How does a small binding domain grip a surface where acidic side chains, which prefer to stay in water, sit beside small nonpolar patches of alanine, valine and proline? That is the problem a nanobody faces at this site on peptidyl-tRNA hydrolase from flowering plants (Mesangiospermae). Every structure and binding change here comes from computational prediction, with nothing measured at the bench.

The target sequence: KQTTGRKLRTMLSLLPLRLSSPVASTLPGAAYLLPGLTRIPILRTPPRASMSAAASTPDAAPSPAAAAPAAVGEEARKEAEDVVVQYVVLRRDLADAWPLGSVVAQGCHAAVAAVWAHRDHPDTAAYCAPGNLDSMHKVTLEVKGETQLKNLAEKLEAAGVRYKLWIEQPENIPTCIATAPCPKSQVASFFRKLKLCK

The starting nanobody: QVQLQESGGGLVQAGGSLRLSCAASGTGKNIILAGWYRQAPGKEREFVAAINVGGSIYYADSVKGRFTISRDNAKNTVYLQMNSLKPEDTAVYYCAVYLIDSSTGPLRLYWGQGTQVTVSS

Predicted structure:
Amino acid sequence: KQTTGRKLRTMLSLLPLRLSSPVASTLPGAAYLLPGLTRIPILRTPPRASMSAAASTPDAAPSPAAAAPAAVGEEARKEAEDVVVQYVVLRRDLADAWPLGSVVAQGCHAAVAAVWAHRDHPDTAAYCAPGNLDSMHKVTLEVKGETQLKNLAEKLEAAGVRYKLWIEQPENIPTCIATAPCPKSQVASFFRKLKLCK
Amino acid sequence: QVQLQESGGGLVQAGGSLRLSCAASGTGKNIILAGWYRQAPGKEREFVAAINVGGSIYYADSVKGRFTISRDNAKNTVYLQMNSLKPEDTAVYYCAVYLIDSSTGPLRLYWGQGTQVTVSS
Repeated sequence: KQTTGRKLRTMLSLLPLRLSSPVASTLPGAAYLLPGLTRIPILRTPPRASMSAAASTPDAAPSPAAAAPAAVGEEARKEAEDVVVQYVVLRRDLADAWPLGSVVAQGCHAAVAAVWAHRDHPDTAAYCAPGNLDSMHKVTLEVKGETQLKNLAEKLEAAGVRYKLWIEQPENIPTCIATAPCPKSQVASFFRKLKLCK
Repeated sequence: QVQLQESGGGLVQAGGSLRLSCAASGTGKNIILAGWYRQAPGKEREFVAAINVGGSIYYADSVKGRFTISRDNAKNTVYLQMNSLKPEDTAVYYCAVYLIDSSTGPLRLYWGQGTQVTVSS
């Protein structure tokens, strides 16, 4: 409606109606439909101490609970625990050149689309549940420009991470990436070197 | 600390049944969603079933009609009844619980240590 960021200032939902369902057909987001990319590599295995052969025997695997002492217990507990957030990656060049409201709209577009497109995934269901609506933690990061954003999208796509690359119309340019809600540890490697968007 | 203890895994013939249990214990927290994932050798961990605090139930397509998730609030335990088991169901099954410490979060995902289910042909 008033979702094209360039028009937020007007309060009127004129022209900028975006025919955005083409996400599947235009860019790395379109590659989202490629085979094999819906699998989520659960990088978090059971506590590492129970690493096992291919047919692993988790029932017999050393229990992390046995690591109650000191640091070992802490490390096992941290591996068994994860925070569920949504990552939002904006472009610094747009943040510097566009009105603030237009930049905010890009994050909103990507974040909402990522949630809705993956609403049947348990991470998303928990993130959007009534009990979490006053939290919904996000990590908002930035990349320098379009090339870096596209490179990130390609990495996420290849790894099977659930995400949305927002393509702003009519300019047909990528403006923002948002992951679907996800445990931080599953995707941290893609984001740890990125700067917070300030 | 939050602890999740799975039980009920084992070896079963194709067509058989197993019932998994996950008992949750720990300090004050609000369970938003609880359920089960599984990971077969050489494959990525995948969602199986979940139940939220309001009673809504979610199943992966591959298990619908064969698996039933339920919970016993008095025992703070979530169950997965697995019927008509197939060799493809062979995996380590993990209990997963989404919790929020307060209304402002954070939302945390906790895992059990896993229990092996092996379905022989």

Numbering runs sequentially along each chain, without an antibody scheme. Each candidate is built on the parent sequence, the best design up to that point. At the start, the binder's CDR3 loop pairs backbone to backbone with a target strand at Asp82 and Val84, while CDR1 rests against the helix carrying target Pro122 and Ala126.

The first candidate changes Tyr98 to Leu, Ser103 to Gly and Tyr110 to Thr, all in CDR3, and predicted affinity falls sharply. Tyr98 lies against target Val84 and Ala126 and hydrogen-bonds to Asp123, while Tyr110 leans on target Glu81. Neither replacement keeps a stable contact, and the binder adopts another pose, with the Gly103 backbone bonding to target Lys155. Losing the aromatic contacts is a plausible cause.

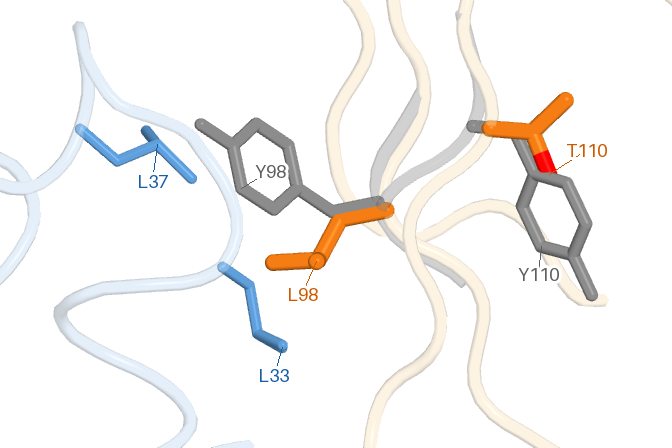
Tyr98 to Leu and Tyr110 to Thr near target Leu33 and Leu37, with old side chains gray, new ones orange and target residues blue. In every panel, a dashed line is a polar contact in that particular model; some don't hold up in repeat predictions, and the text doesn't count them.

Changing Leu33 to Ile, Tyr98 to Lys and Pro106 to His sends computed binding far down. In the parent, CDR1's Leu33 touches target Pro122 and Ala126, and Pro106 only grazes the surface. The candidate cannot be placed reliably. Lysine could in principle pair with target Asp123, but charge may be a poor substitute for a ring that also covers nonpolar neighbors.

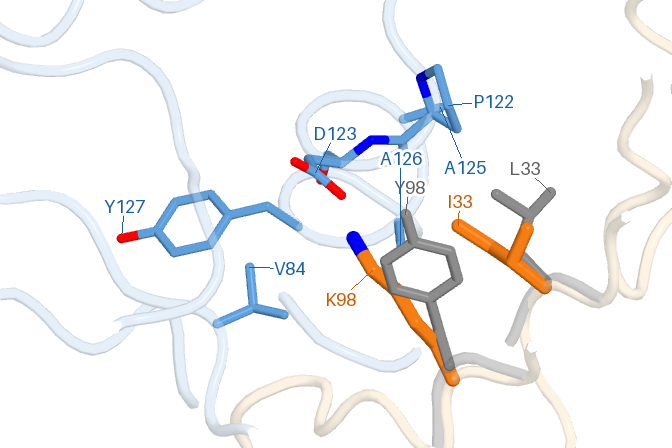
Tyr98 to Lys and Leu33 to Ile, overlaid on the parent's pose beside target Val84, Pro122, Asp123 and Ala126.

With Gly54 to Glu, Tyr59 to Leu and Ile100 to Val, predicted affinity rises. In CDR2, Glu54 brushes target Pro130, where glycine had no lasting contact, and position 59 stays off the interface. Val100 keeps isoleucine's contact with target Asn132, and a shift in pose settles binder Pro106 onto target Val83. A better overall fit may explain the gain. All three replacements enter the parent sequence.

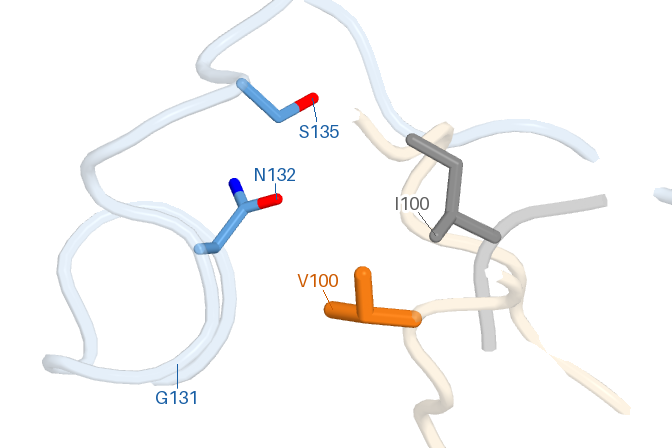
Ile100 to Val beside target Gly131, Asn132 and Ser135.

The next candidate takes Ile32 to Val and Pro106 to Leu, and it outperforms the parent in silico. Val32 in CDR1 retains target Ala126 and Gly131 and adds Ala129. Leu106 retains target Val83 and reaches His137. Meanwhile, binder Thr104 loses its backbone hydrogen bonds to target Ser135 and His137, and binder Gly105 takes over at Ser135. Leucine's longer reach and freer backbone may help the loop settle. Both replacements are kept.

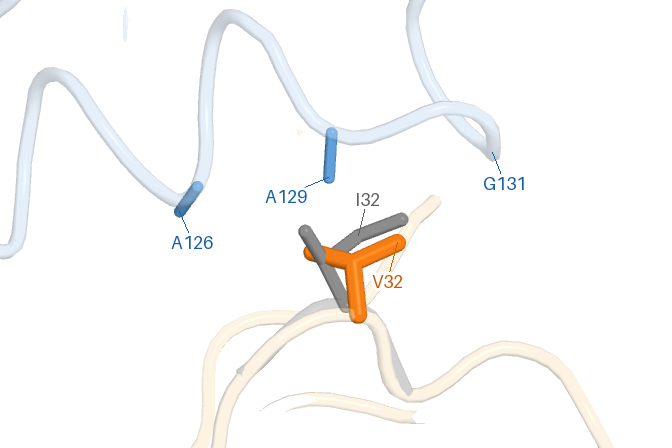
Ile32 to Val against target Ala126, Ala129 and Gly131.

Leu59 to Ile with Leu109 to Tyr scores below the parent. Position 59 still makes no stable contact. Tyr109 preserves leucine's backbone bond to target Asp82 and its contact with Pro183, and also presses against Asp82, while binder Trp111 gains packing along target Ala80 to Asp82. These added contacts do not explain the decline.

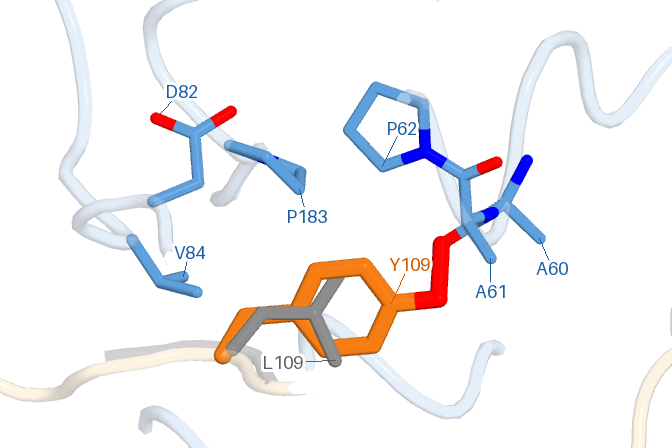
Leu109 to Tyr near target Asp82, Val84 and Pro183.

When CDR2 receives Asn52 to Thr and Tyr58 to Leu, computed binding goes up. Neither residue at 52 holds the target. Tyr58 rests on target Ala125, whereas Leu58 meets target Asp120 and Pro122, and binder Leu33 picks up Ala125. The smaller side chain may let both loops sit better around the helix. This pair joins the parent sequence.

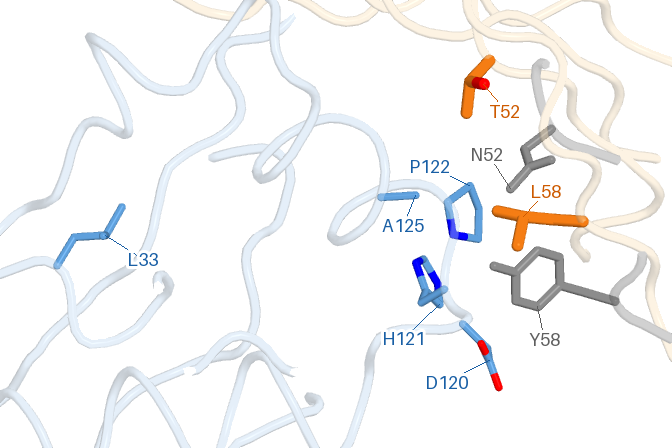
Tyr58 to Leu and Asn52 to Thr, with target Asp120, His121, Pro122 and Ala125.

Leu107 to Val plus Leu109 to Arg underperforms in silico. Leu107 nestles among target Val84, Ala126, Tyr127 and Asn132. Valine keeps the backbone bond to Val84 but loses Ala126 and Tyr127, and binder Val32 and Val100 each lose packing too. Arg109 gains a salt bridge to target Asp123, which apparently cannot make up for the looser fit.

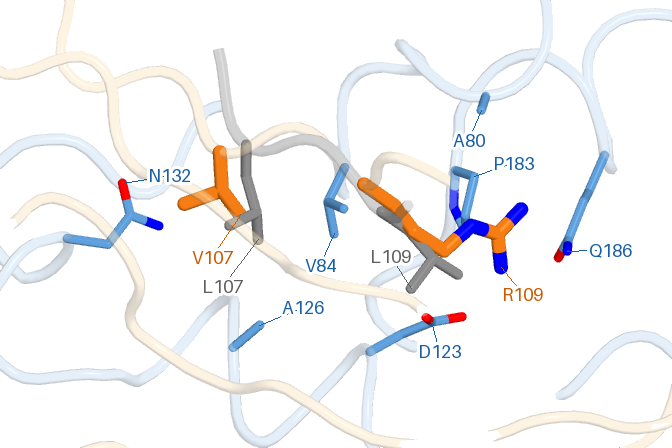
Leu107 to Val and Leu109 to Arg among target Val84, Asp123, Ala126, Asn132 and Pro183.

Val53 to Thr and Ile57 to Thr leave predicted affinity about level, so the parent stays. Neither CDR2 position engages the target before or after, which may be why polar side chains are tolerated, although binder Leu33 slips off target Ala125.

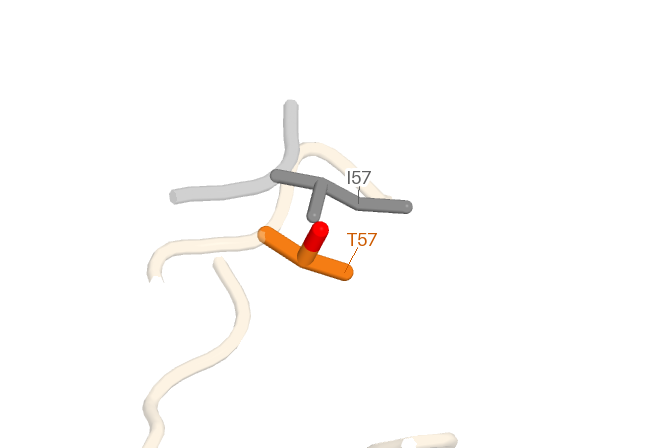
Ile57 to Thr, with no target residue close enough to draw.

A candidate carrying Arg108 to Ser and Tyr110 to Ser scores about the same as the parent and is not kept. Arg108 lies on target Val83 and Tyr110 on target Glu81, whereas the serines only skim that stretch. Binder Leu106 also loses Val83. The two large side chains seem dispensable, perhaps because strand pairing relies on backbone atoms.

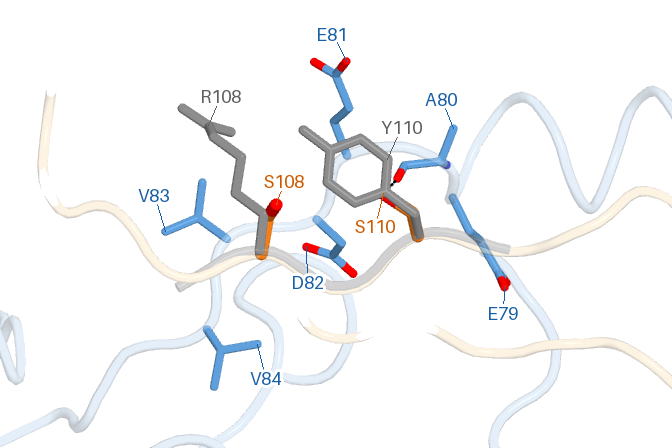
Arg108 to Ser and Tyr110 to Ser along target Glu79 to Val84.

After Gly105 to Leu and Leu109 to Asp, computed binding goes down steeply. Leu105 keeps the backbone bond to target Ser135 and adds His137. Asp109 remains paired with the backbone of target Asp82, but brings its own negative charge close to that acid, and binder Tyr98 loses its contact with target Pro122. Repulsion is a likely culprit, though losing glycine's flexibility could contribute.

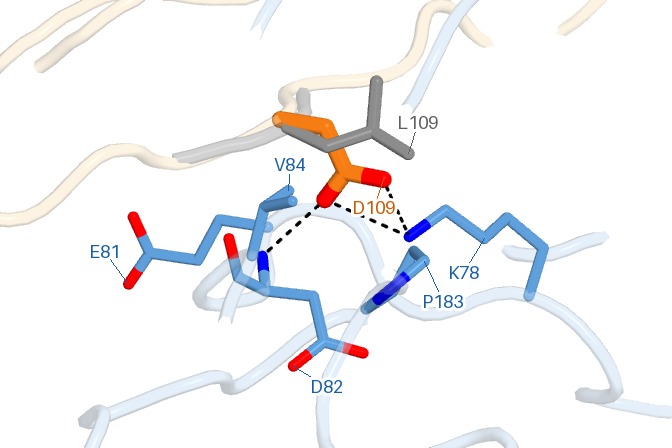
Leu109 to Asp near target Glu81, Asp82, Val84 and Pro183.

Tyr98 to Ser together with Leu107 to Ile scores far below the parent, and no dependable complex emerges. Both original residues touch target Val84 and Ala126, bridging strand and helix. Serine is probably too short to do so, and isoleucine's branch near the backbone may fit poorly, but their effects cannot be separated.

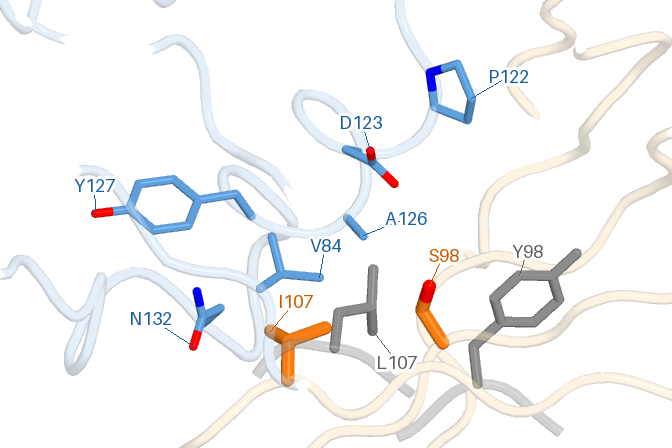
Leu107 to Ile and Tyr98 to Ser, with target Val84, Asp123, Ala126 and Tyr127.

With Glu54 to Lys and Leu109 to Val, predicted affinity falls. Glu54 by now rests on target Pro130, which lysine scarcely reaches. Val109 keeps the backbone bond and adds packing against target Asp82, Val84 and Pro183. The weakened CDR2 contact may matter, but the cause is unclear.

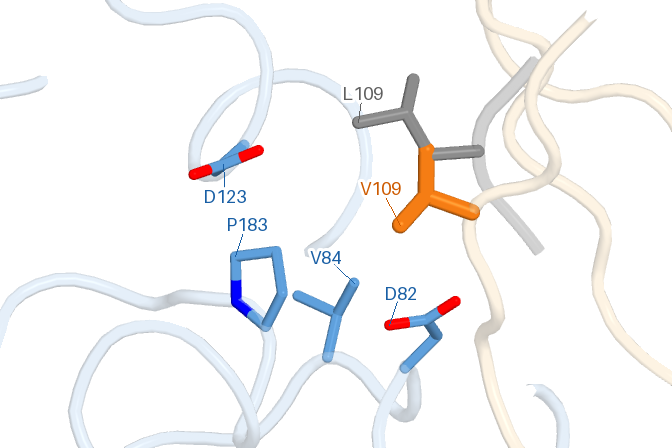
Leu109 to Val beside target Asp82, Val84, Asp123 and Pro183.

The candidate combining Leu58 to Phe and Leu107 to Glu underperforms badly in silico. Its position on the target is uncertain, so new contacts cannot be read. Glutamate would put a charge where leucine meets target Val84, Ala126 and Tyr127, presumably at a high cost in lost hydration, while phenylalanine may crowd target Pro122.

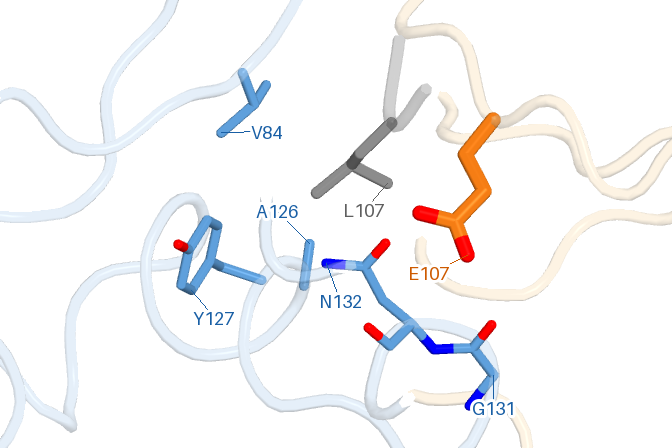
Leu107 to Glu, overlaid on the parent's pose among target Val84, Ala126, Tyr127 and Asn132.

Changing Leu58 to Val, Leu107 to Tyr and Arg108 to Ile makes predicted affinity fall a long way. The parent's contacts at these positions, including target Pro122, Tyr127 and Val83, give way to an unresolved pose. Tyrosine may be too bulky for the space at 107, although the other replacements could share the blame.

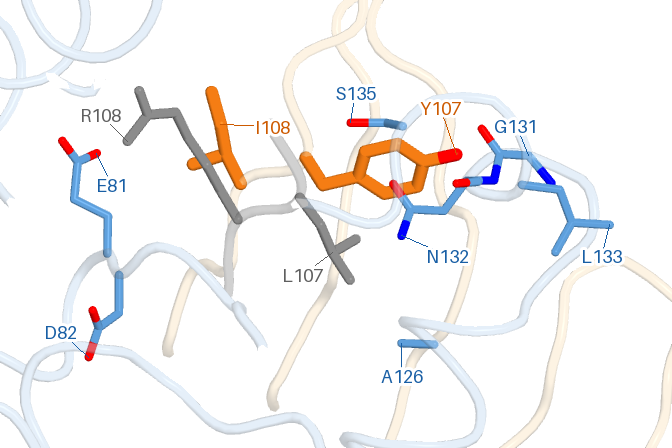
Leu107 to Tyr and Arg108 to Ile, overlaid on the parent's pose near target Glu81, Asp82, Ala126 and Asn132.

With Leu58 to Ile, Arg108 to His and Leu109 to Arg, computed binding holds roughly steady, and the parent is retained. Ile58 loosens leucine's hold on target Asp120 and Pro122. His108 trades packing on target Val83 for a hydrogen bond to the Glu81 backbone, and Arg109 adds salt bridges to target Asp82 and Asp123. Polar gains may simply offset packing losses.

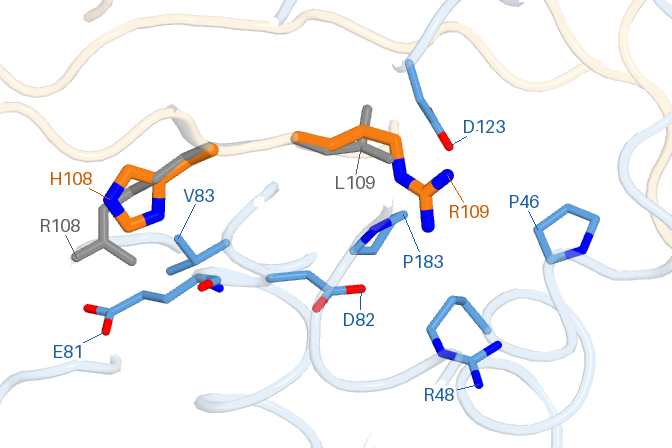
Leu109 to Arg and Arg108 to His near target Glu81, Asp82, Val83 and Asp123.

Leu33 to Phe paired with Leu58 to Phe scores far below the parent. Phe33 keeps target Ala125 and Ala126 and adds Pro122, which binder Tyr98 loses. Phe58 leaves target Asp120 and Pro122 for Leu43 and Ala125. Two added rings may be more than this helix face can accommodate.

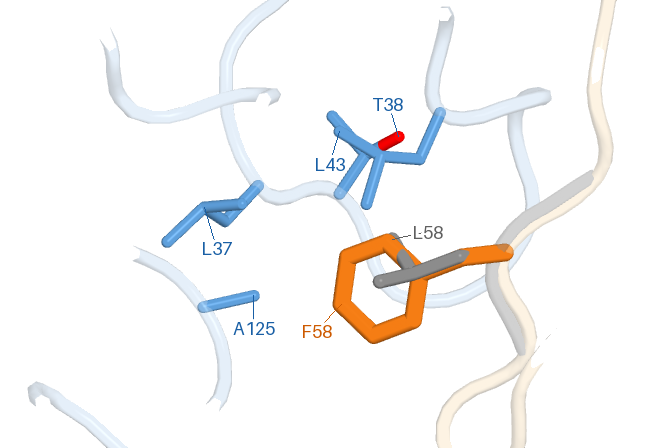
Leu58 to Phe with target Leu37, Thr38, Leu43 and Ala125.

The best design is therefore the sixth candidate, which accumulates Val32, Thr52, Glu54, Leu58, Leu59, Val100 and Leu106. Its predicted affinity is far above the start's, and its interface is modelled with confidence.

The final sequence: QVQLQESGGGLVQAGGSLRLSCAASGTGKNIVLAGWYRQAPGKEREFVAAITVEGSILLADSVKGRFTISRDNAKNTVYLQMNSLKPEDTAVYYCAVYLVDSSTGLLRLYWGQGTQVTVSS

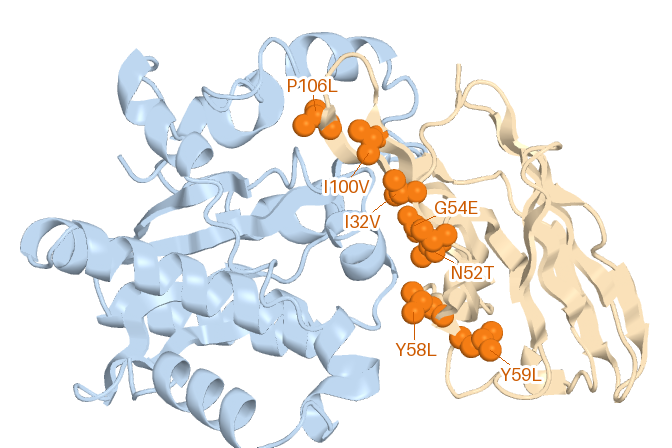
The final complex, with the target pale blue, the binder pale orange and side chains that differ from the start as orange spheres.

The predictions favor a binder that pairs its CDR3 backbone with target Asp82 and Val84 and bridges from that strand to the neighboring helix. Binder Tyr98 supplies a ring for packing and a hydrogen bond to target Asp123, while Leu107 fills the largely nonpolar space beside it. Every candidate altering either scores lower, though always with other replacements present. Around this core, the favored design uses modest aliphatic side chains at binder positions 32, 33, 58, 100 and 106, with Glu54 on target Pro130. Binder positions 53, 57, 108 and 110 tolerate small polar residues.

The same predictions argue against shrinking, enlarging or charging binder position 107, removing the ring at 98, placing phenylalanines at both 33 and 58, or putting an acid at 109, where leucine remains the safest choice. Even on this acidic site, candidates with added salt bridges bring no computed gain, so side-chain fit appears to be the better guide.